User: The target is a (2Fe-2S) ferredoxin domain-containing protein from Zetaproteobacteria, possibly just one domain of it: MNNEAASDKQPSIEVCFGPECSDLGGRELAAELEAQGLKCIEGDCRDQCPNAPLVLVNNRMITDASVQKVLSRVNAE

The starting binder is an antibody Fv: VH: QVQLVQSGAEVKKPGSSVKVSCKASGGSFSNYAISWVRQAPGQGLEYLGYIYLKLNLENYNEKFKGRVTITADKSTSTAYMELSSLRSEDTAVYYCARLPMPIVPDIDNEDVWGQGTMVTVSS VL: DVVMTQSPLSLPVTLGQPASISCRSSQSLVISDGNTYLNWFQQRPGQSPRRLIYKVSNRDSGVPDRFSGSGSGTDFTLKISRVEAEDVGVYYCMQTRTALLTFGQGTKLEIK

Co-folded model of the target and the binder:
Amino acid sequence: MNNEAASDKQPSIEVCFGPECSDLGGRELAAELEAQGLKCIEGDCRDQCPNAPLVLVNNRMITDASVQKVLSRVNAE
Amino acid sequence: QVQLVQSGAEVKKPGSSVKVSCKASGGSFSNYAISWVRQAPGQGLEYLGYIYLKLNLENYNEKFKGRVTITADKSTSTAYMELSSLRSEDTAVYYCARLPMPIVPDIDNEDVWGQGTMVTVSS
Amino acid sequence: DVVMTQSPLSLPVTLGQPASISCRSSQSLVISDGNTYLNWFQQRPGQSPRRLIYKVSNRDSGVPDRFSGSGSGTDFTLKISRVEAEDVGVYYCMQTRTALLTFGQGTKLEIK
Repeated sequence: MNNEAASDKQPSIEVCFGPECSDLGGRELAAELEAQGLKCIEGDCRDQCPNAPLVLVNNRMITDASVQKVLSRVNAE
Repeated sequence: QVQLVQSGAEVKKPGSSVKVSCKASGGSFSNYAISWVRQAPGQGLEYLGYIYLKLNLENYNEKFKGRVTITADKSTSTAYMELSSLRSEDTAVYYCARLPMPIVPDIDNEDVWGQGTMVTVSS
Repeated sequence: DVVMTQSPLSLPVTLGQPASISCRSSQSLVISDGNTYLNWFQQRPGQSPRRLIYKVSNRDSGVPDRFSGSGSGTDFTLKISRVEAEDVGVYYCMQTRTALLTFGQGTKLEIK
């Protein structure tokens, strides 16, 4: 993923790509978000792998993440 | 209820640029993505890109390869599409539209289209 | 790019008879939220387009119930149960699964 801003004002989106999180769909989730025009960066599990997929939006965690939860959070920020 | 009103028809020479305006009224301008779509005479709809001010996102159809610039002015509730290095095949009606998209909340809201702006490119 | 392919491109129909328009996408329009992002638009002669159907089968407000959408994944259909004179125009499928929105080529519906 490219960290260089296509949009400097987009909330930061960090998706856990650790092995356990990736097995639970973290990479697919990031791909879906990027298909919608959002930029994602790689992150780690923050000791929450049992609650994957994990996404941080402006450094606030979403557990059991989905595209809908992330989009809702991004638009609320 | 939201309305989109576009600037008037334009006749341009090849190699020049055109900037079409799209003024929104009756709604919260920054909460929607404003898309641009064109239609050459007798042809189908072609997507140019969008701007979504709430997230400061812009997306462009790479077919136009840097010839299209989409901007917006929040203070006047107006979006703009500029197409440079005009060619005769750019002759078309250009529409602005609020098109529901997954990235925008309330995706099931009614679409809104401007009336269209005819741009004719001829020598 | 997600390519949207419609058939037929020209659809002459006798007034009062059913009409059916097919749309295929080059890739699945499903997002992991379970929704499928396929829309149908109508453009009457001389007018701007308007959406008829969103998320495959949901009619917009004011769209007659003779219009219905169906399909899944990559194959979709718009049906008009009984064509009326006001239905003349061009119909487009369009996907919003990706930020680069793409339209089908259009199906021109005419009364024969």

Where do they meet?

Expert: Every structure here is computed, and every verdict on binding is a prediction drawn from a modelled interface, not a measurement. Numbering is sequential along each chain, and antibody residues are marked heavy or light.

The site is mostly helical. In CDR-H2, heavy Y52 and K54 hydrogen-bond to target N75, and heavy L55 lies against target P11 and V74. In CDR-H3, heavy P102, I103 and P105 rest on target Q36, L38 and N75, respectively. In CDR-L1, light I31 touches target V67 and light S32 hydrogen-bonds to target E32. In CDR-L3, the backbones of light R97 and A99 bond to target Q36 and A35, respectively.

User: What does heavy Y52R/L55K do?

Expert: It is predicted to destabilize the complex severely, so the starting design remains the incumbent. The tyrosine bonded to target N75 and the leucine against target P11 and V74 both become flexible cations. These may suit that partly nonpolar patch poorly, but the candidate cannot be placed reliably, so its contacts are unknown.

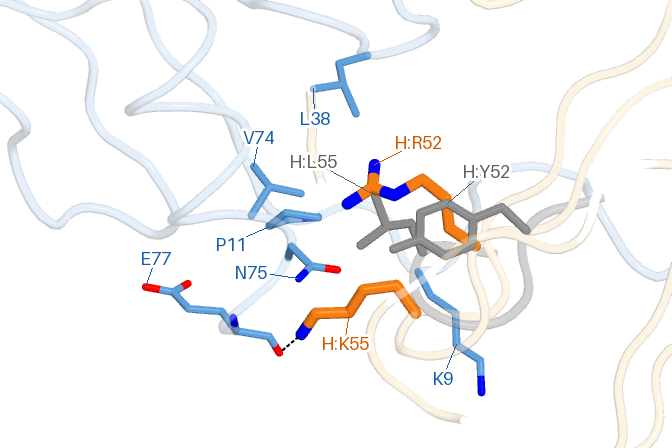
Heavy Y52R/L55K near target P11, V74 and N75, with old side chains gray, new ones orange and target residues blue. Throughout, dashed lines are the polar contacts of just the one model drawn; the text goes by what most predictions agree on, which may be fewer bonds.

User: And light S32Q/R97S?

Expert: The modelled interaction gets much weaker, and the pair is dropped. In the incumbent, light S32 holds target E32 through both its backbone and its hydroxyl, while the light R97 backbone bonds to target Q36. Glutamine may be too long to copy serine's geometry, though there is no dependable structure to check, and either substitution could be responsible.

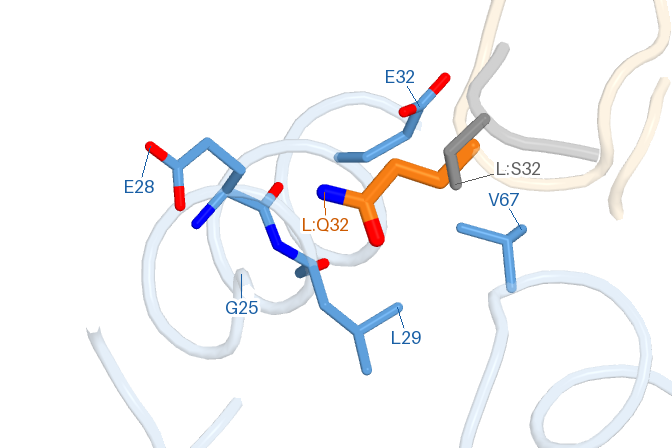
Light S32Q beside target E28, L29 and E32.

User: How does light D33M fare?

Expert: It underperforms in silico and is set aside. Light D33 only grazes target Q68, and the methionine candidate's position is uncertain. The substitution removes a charge from CDR-L1, but the contacts do not explain the loss.

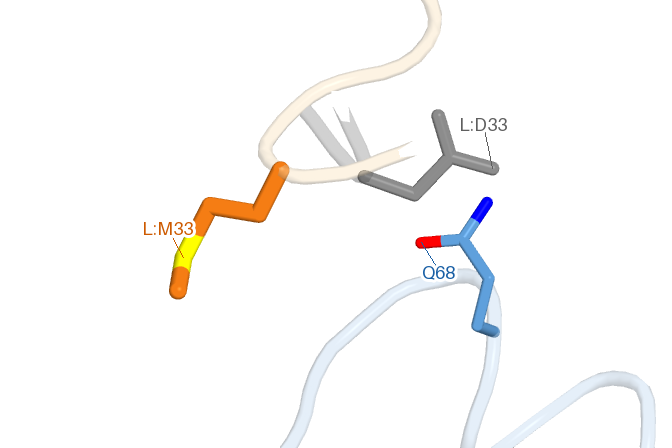
Light D33M with target Q68.

User: What about light I31Q?

Expert: The modelled interface deteriorates, so the incumbent stands. Light I31 makes a hydrophobic contact with target V67. A polar amide is probably a poorer partner for valine, although no trustworthy arrangement shows where the glutamine goes.

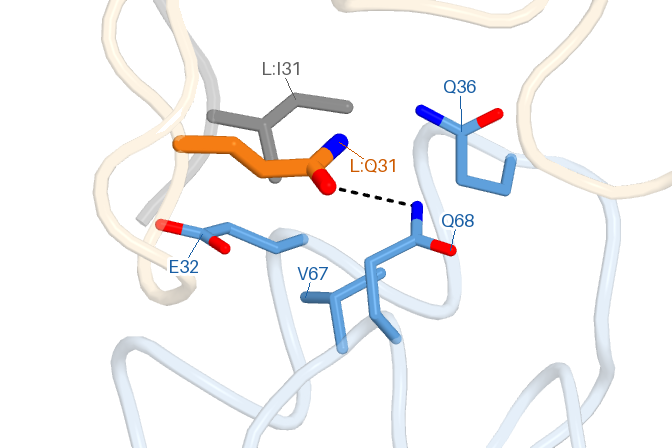
Light I31Q among target E32, Q36, V67 and Q68.

User: What happens with heavy I103L plus light I31L?

Expert: This candidate outperforms the starting design in silico and becomes the incumbent. Heavy L103 keeps the isoleucine's contact with target L38 and its backbone hydrogen bond to target N75. Light L31 leans on target E32, whereas isoleucine leans on target V67. Both substitutions preserve size and hydrophobicity while moving the branch point outward, which suggests a better fit of shape. Their contributions cannot be separated.

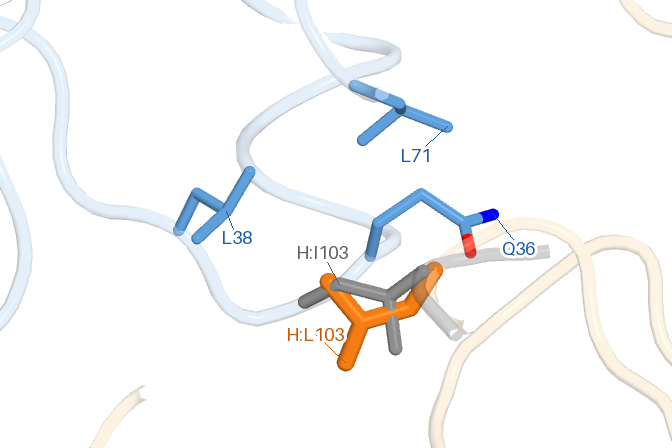
Heavy I103L with target Q36, L38 and L71.

User: From there, what does heavy L103T with light D33L give?

Expert: A far weaker modelled interaction, so neither is kept. In the incumbent, heavy L103 covers target L38, and light D33 now sits against target Q68 and hydrogen-bonds to it. Threonine offers less nonpolar surface, and a leucine side chain cannot make that bond. Both are plausible costs, but the candidate's structure is too uncertain to confirm them.

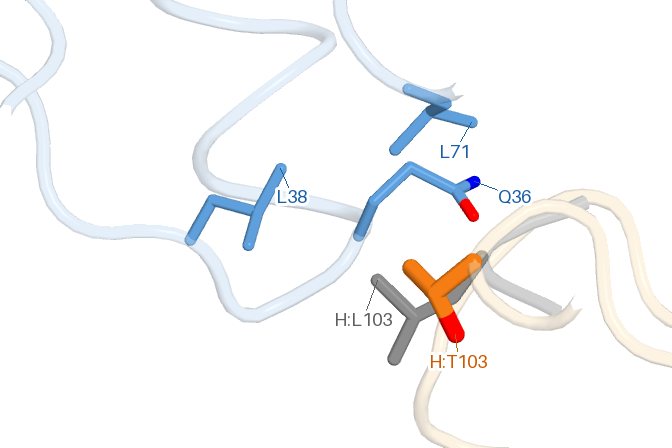
Heavy L103T near target Q36, L38 and L71.

User: How about heavy P102Q with light R97L?

Expert: The modelled interface is about as good as before, and the incumbent stays. Heavy Q102 retains the contact with target Q36 and adds a hydrogen bond to target Q68. Light L97 keeps the backbone bond to target Q36 but gives up the salt bridge that arginine makes with target E32 in the incumbent. Nearby, light T98 meets target A35, while light D33 stops resting on target Q68. The gains and losses may simply cancel.

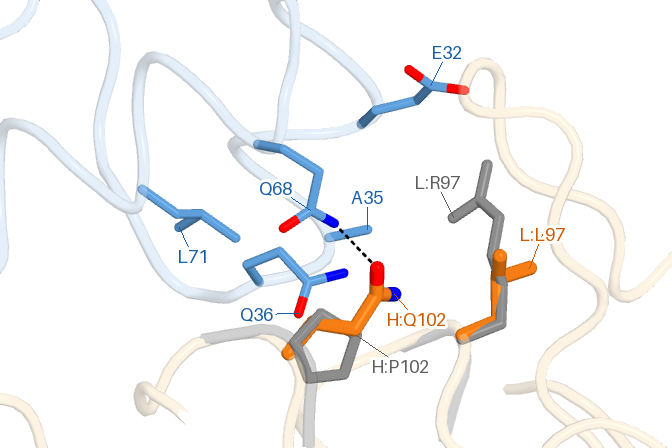
Heavy P102Q and light R97L with target E32, A35, Q36 and Q68.

User: What comes of heavy N56Q with light S32Y?

Expert: The pair is predicted to destabilize the complex and is discarded. Heavy N56 only brushes target D8 and K9, whereas glutamine lies against target D8 with a bond between their backbones. Light Y32 spreads over target E32, V67 and Q68 but lacks serine's hydrogen bonds to target E32. Packing also disappears between heavy P102 and target Q36, and between light D33 and target Q68. The added surface apparently fails to repay what is lost.

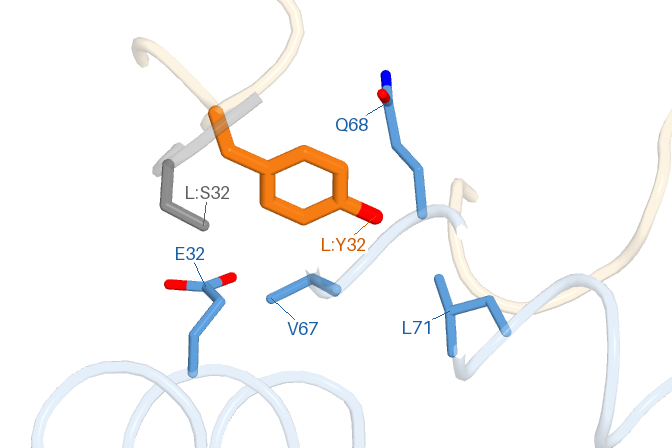
Light S32Y beside target E32, V67 and Q68.

User: And heavy P102I alone?

Expert: The modelled interface improves, making this the new incumbent. Proline and isoleucine both contact target Q36, so no new partner accounts for the gain. Isoleucine may present more nonpolar surface there, or removing the proline ring may let CDR-H3 settle more comfortably.

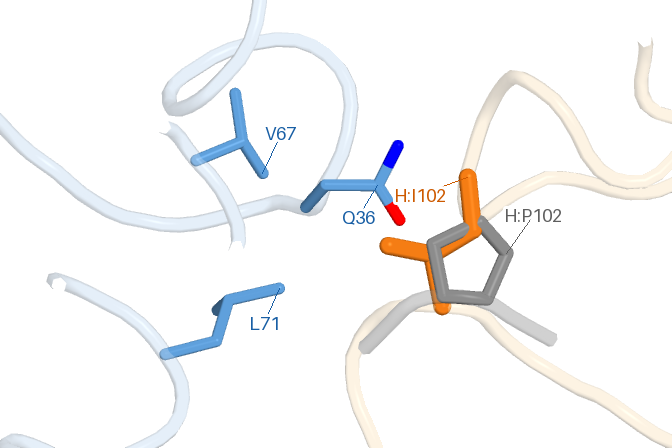
Heavy P102I with target Q36, V67 and L71.

User: What is the result of heavy P105E with light R97Y?

Expert: The modelled interaction gets stronger, and both substitutions are carried forward. Where proline simply touches target N75, heavy E105 hydrogen-bonds to it and lies along target L71. Glutamate seems suited to this mixed surface, having a hydrocarbon stem and a polar tip. Light Y97 preserves the backbone bond to target Q36 and loses the salt bridge to target E32. That bridge is evidently dispensable in this setting, though neither substitution can be credited alone.

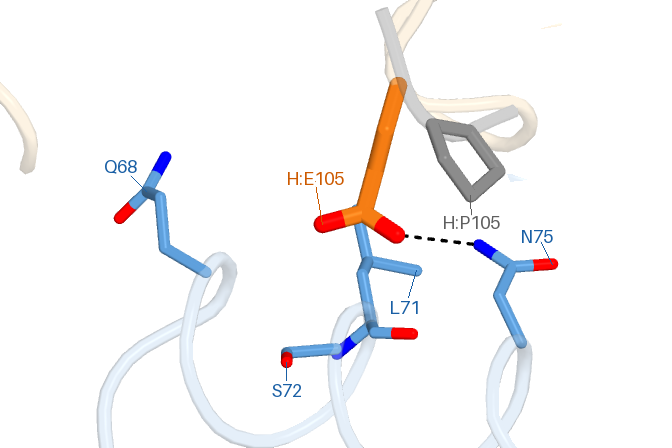
Heavy P105E near target Q68, L71, S72 and N75.

User: What does light L31F do?

Expert: It performs about the same in silico, so leucine stays. Phenylalanine touches the same target residues, E32 and V67. Heavy L55 gains contact with target P11 and the heavy L103 backbone bonds to target Q36, but light D33 loses its hydrogen bond to target Q68. There appears to be room for a larger hydrophobic group, with no net reward.

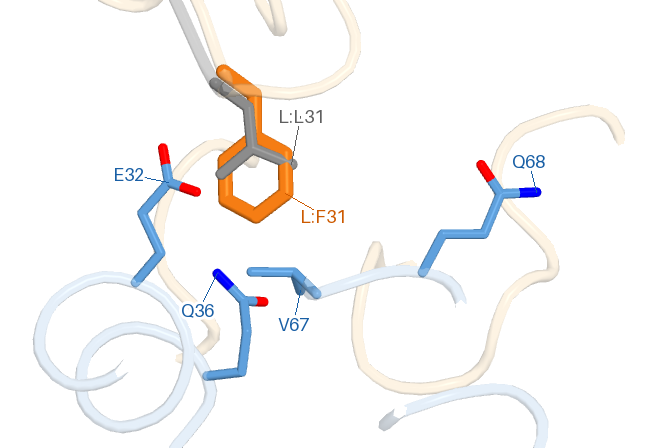
Light L31F among target E32, Q36, V67 and Q68.

User: How does heavy Y52W/L103F compare?

Expert: It underperforms the incumbent in silico and is not adopted. Heavy W52 still hydrogen-bonds to target N75 and also reaches target L38 and V74. Heavy F103 keeps its backbone bond to target N75, but leaves target Q36 and L38 for L71, which heavy E105 no longer touches. CDR-H2 also changes partners: heavy N56 and L57 release target Q10, while heavy L57 and E58 engage target K9, the latter through a salt bridge. The enlarged side chains may be crowding their neighbours out of favorable positions.

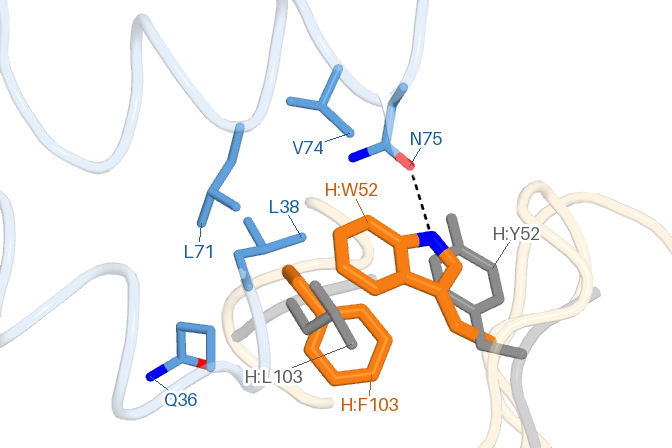
Heavy Y52W/L103F with target L38, L71, V74 and N75.

User: And heavy N56P/L103W?

Expert: The modelled interface deteriorates sharply, leaving the incumbent in place. The heavy N56 backbone bonds to target Q10, whereas proline, rigid and lacking an amide hydrogen, makes no lasting contact. Heavy W103 retains the backbone bond to target N75 but, like phenylalanine, trades target Q36 and L38 for L71. Heavy E105 loses both target L71 and N75, and heavy L57 loses target Q10, although heavy L55 picks up target P11. The repeated pattern suggests that an aromatic ring at heavy 103 competes with heavy E105 for space.

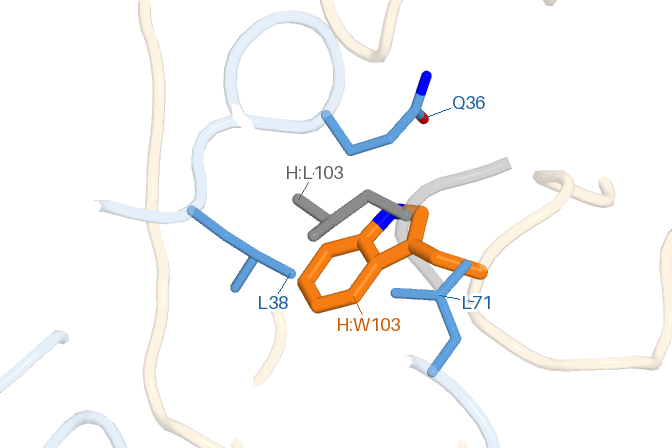
Heavy L103W beside target Q36, L38 and L71.

User: What about heavy Y52Q with light L31H?

Expert: This candidate is predicted to destabilize the complex greatly and goes no further. Heavy Q52 hardly reaches target N75, so tyrosine's hydrogen bond is gone. Light H31 keeps leucine's contact with target V67 but not with target E32. Hydrogen bonds also vanish from heavy N56 to target Q10, from the light S32 backbone to target E32, and from light D33 to target Q68. New contacts from heavy L55 to target P11 and from the heavy L103 backbone to target Q36 seem too little to offset loosening on both chains.

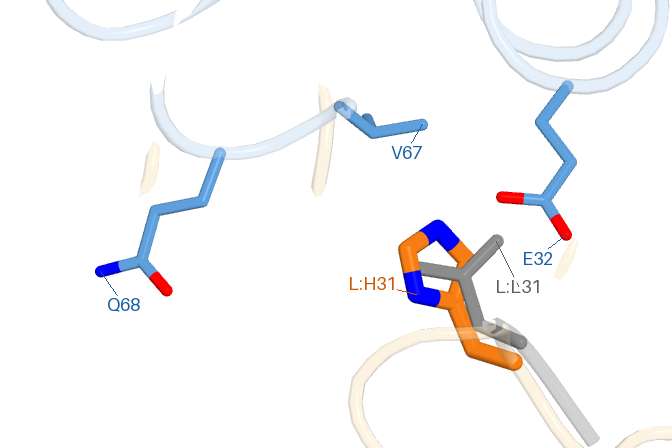
Light L31H with target E32, V67 and Q68.

User: What does light L31Y/S32R give?

Expert: It underperforms by a wide margin in silico, and the incumbent is retained. Light Y31 touches target V67 but gives up leucine's contact with target E32. Light R32 lies against that glutamate and forms a salt bridge, replacing serine's hydrogen bonds, while light D33 lets go of target Q68. The charges are complementary, but the extra bulk probably disturbs the close fit of CDR-L1.

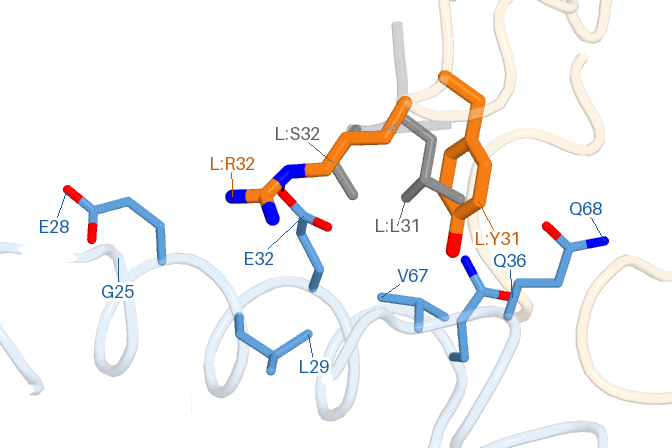
Light L31Y/S32R near target E28, E32, V67 and Q68.

User: Which design is best overall?

Expert: The one carrying heavy P102I/I103L/P105E and light I31L/R97Y. It far outperforms the starting design in silico, and its interface is predicted with confidence.

Its sequence is: VH: QVQLVQSGAEVKKPGSSVKVSCKASGGSFSNYAISWVRQAPGQGLEYLGYIYLKLNLENYNEKFKGRVTITADKSTSTAYMELSSLRSEDTAVYYCARLPMILVEDIDNEDVWGQGTMVTVSS VL: DVVMTQSPLSLPVTLGQPASISCRSSQSLVLSDGNTYLNWFQQRPGQSPRRLIYKVSNRDSGVPDRFSGSGSGTDFTLKISRVEAEDVGVYYCMQTYTALLTFGQGTKLEIK

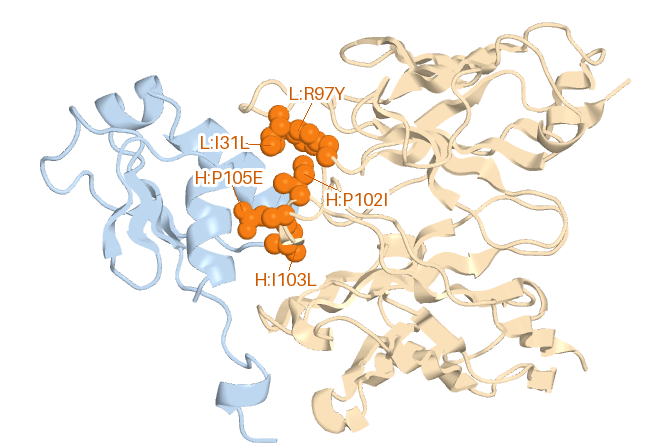
The whole final complex, with the target pale blue, the binder pale orange and side chains that differ from the start as orange spheres.

User: So what does this target want from a binder?

Expert: The predictions favor aliphatic side chains at the centre: isoleucine at heavy 102 against target Q36, and leucine at heavy 103 against target Q36 and L38. Around target N75 they favor hydrogen-bonding partners, namely heavy Y52, K54 and E105, with the glutamate also covering target L71.

On the light chain, they favor a hydrophobic residue such as leucine at 31 over target E32 and V67, a small serine at 32 bonded to target E32, and aspartate at 33 facing target Q68. Light 97 holds target Q36 through its backbone and accommodates arginine, leucine or tyrosine, though the candidate with serine there fares poorly.

They disfavor glutamine at light 31 and methionine at light 33. On the less direct evidence of paired substitutions, they also argue against replacing heavy Y52 or N56, putting threonine or an aromatic ring at heavy 103, and enlarging light S32, even to gain a salt bridge.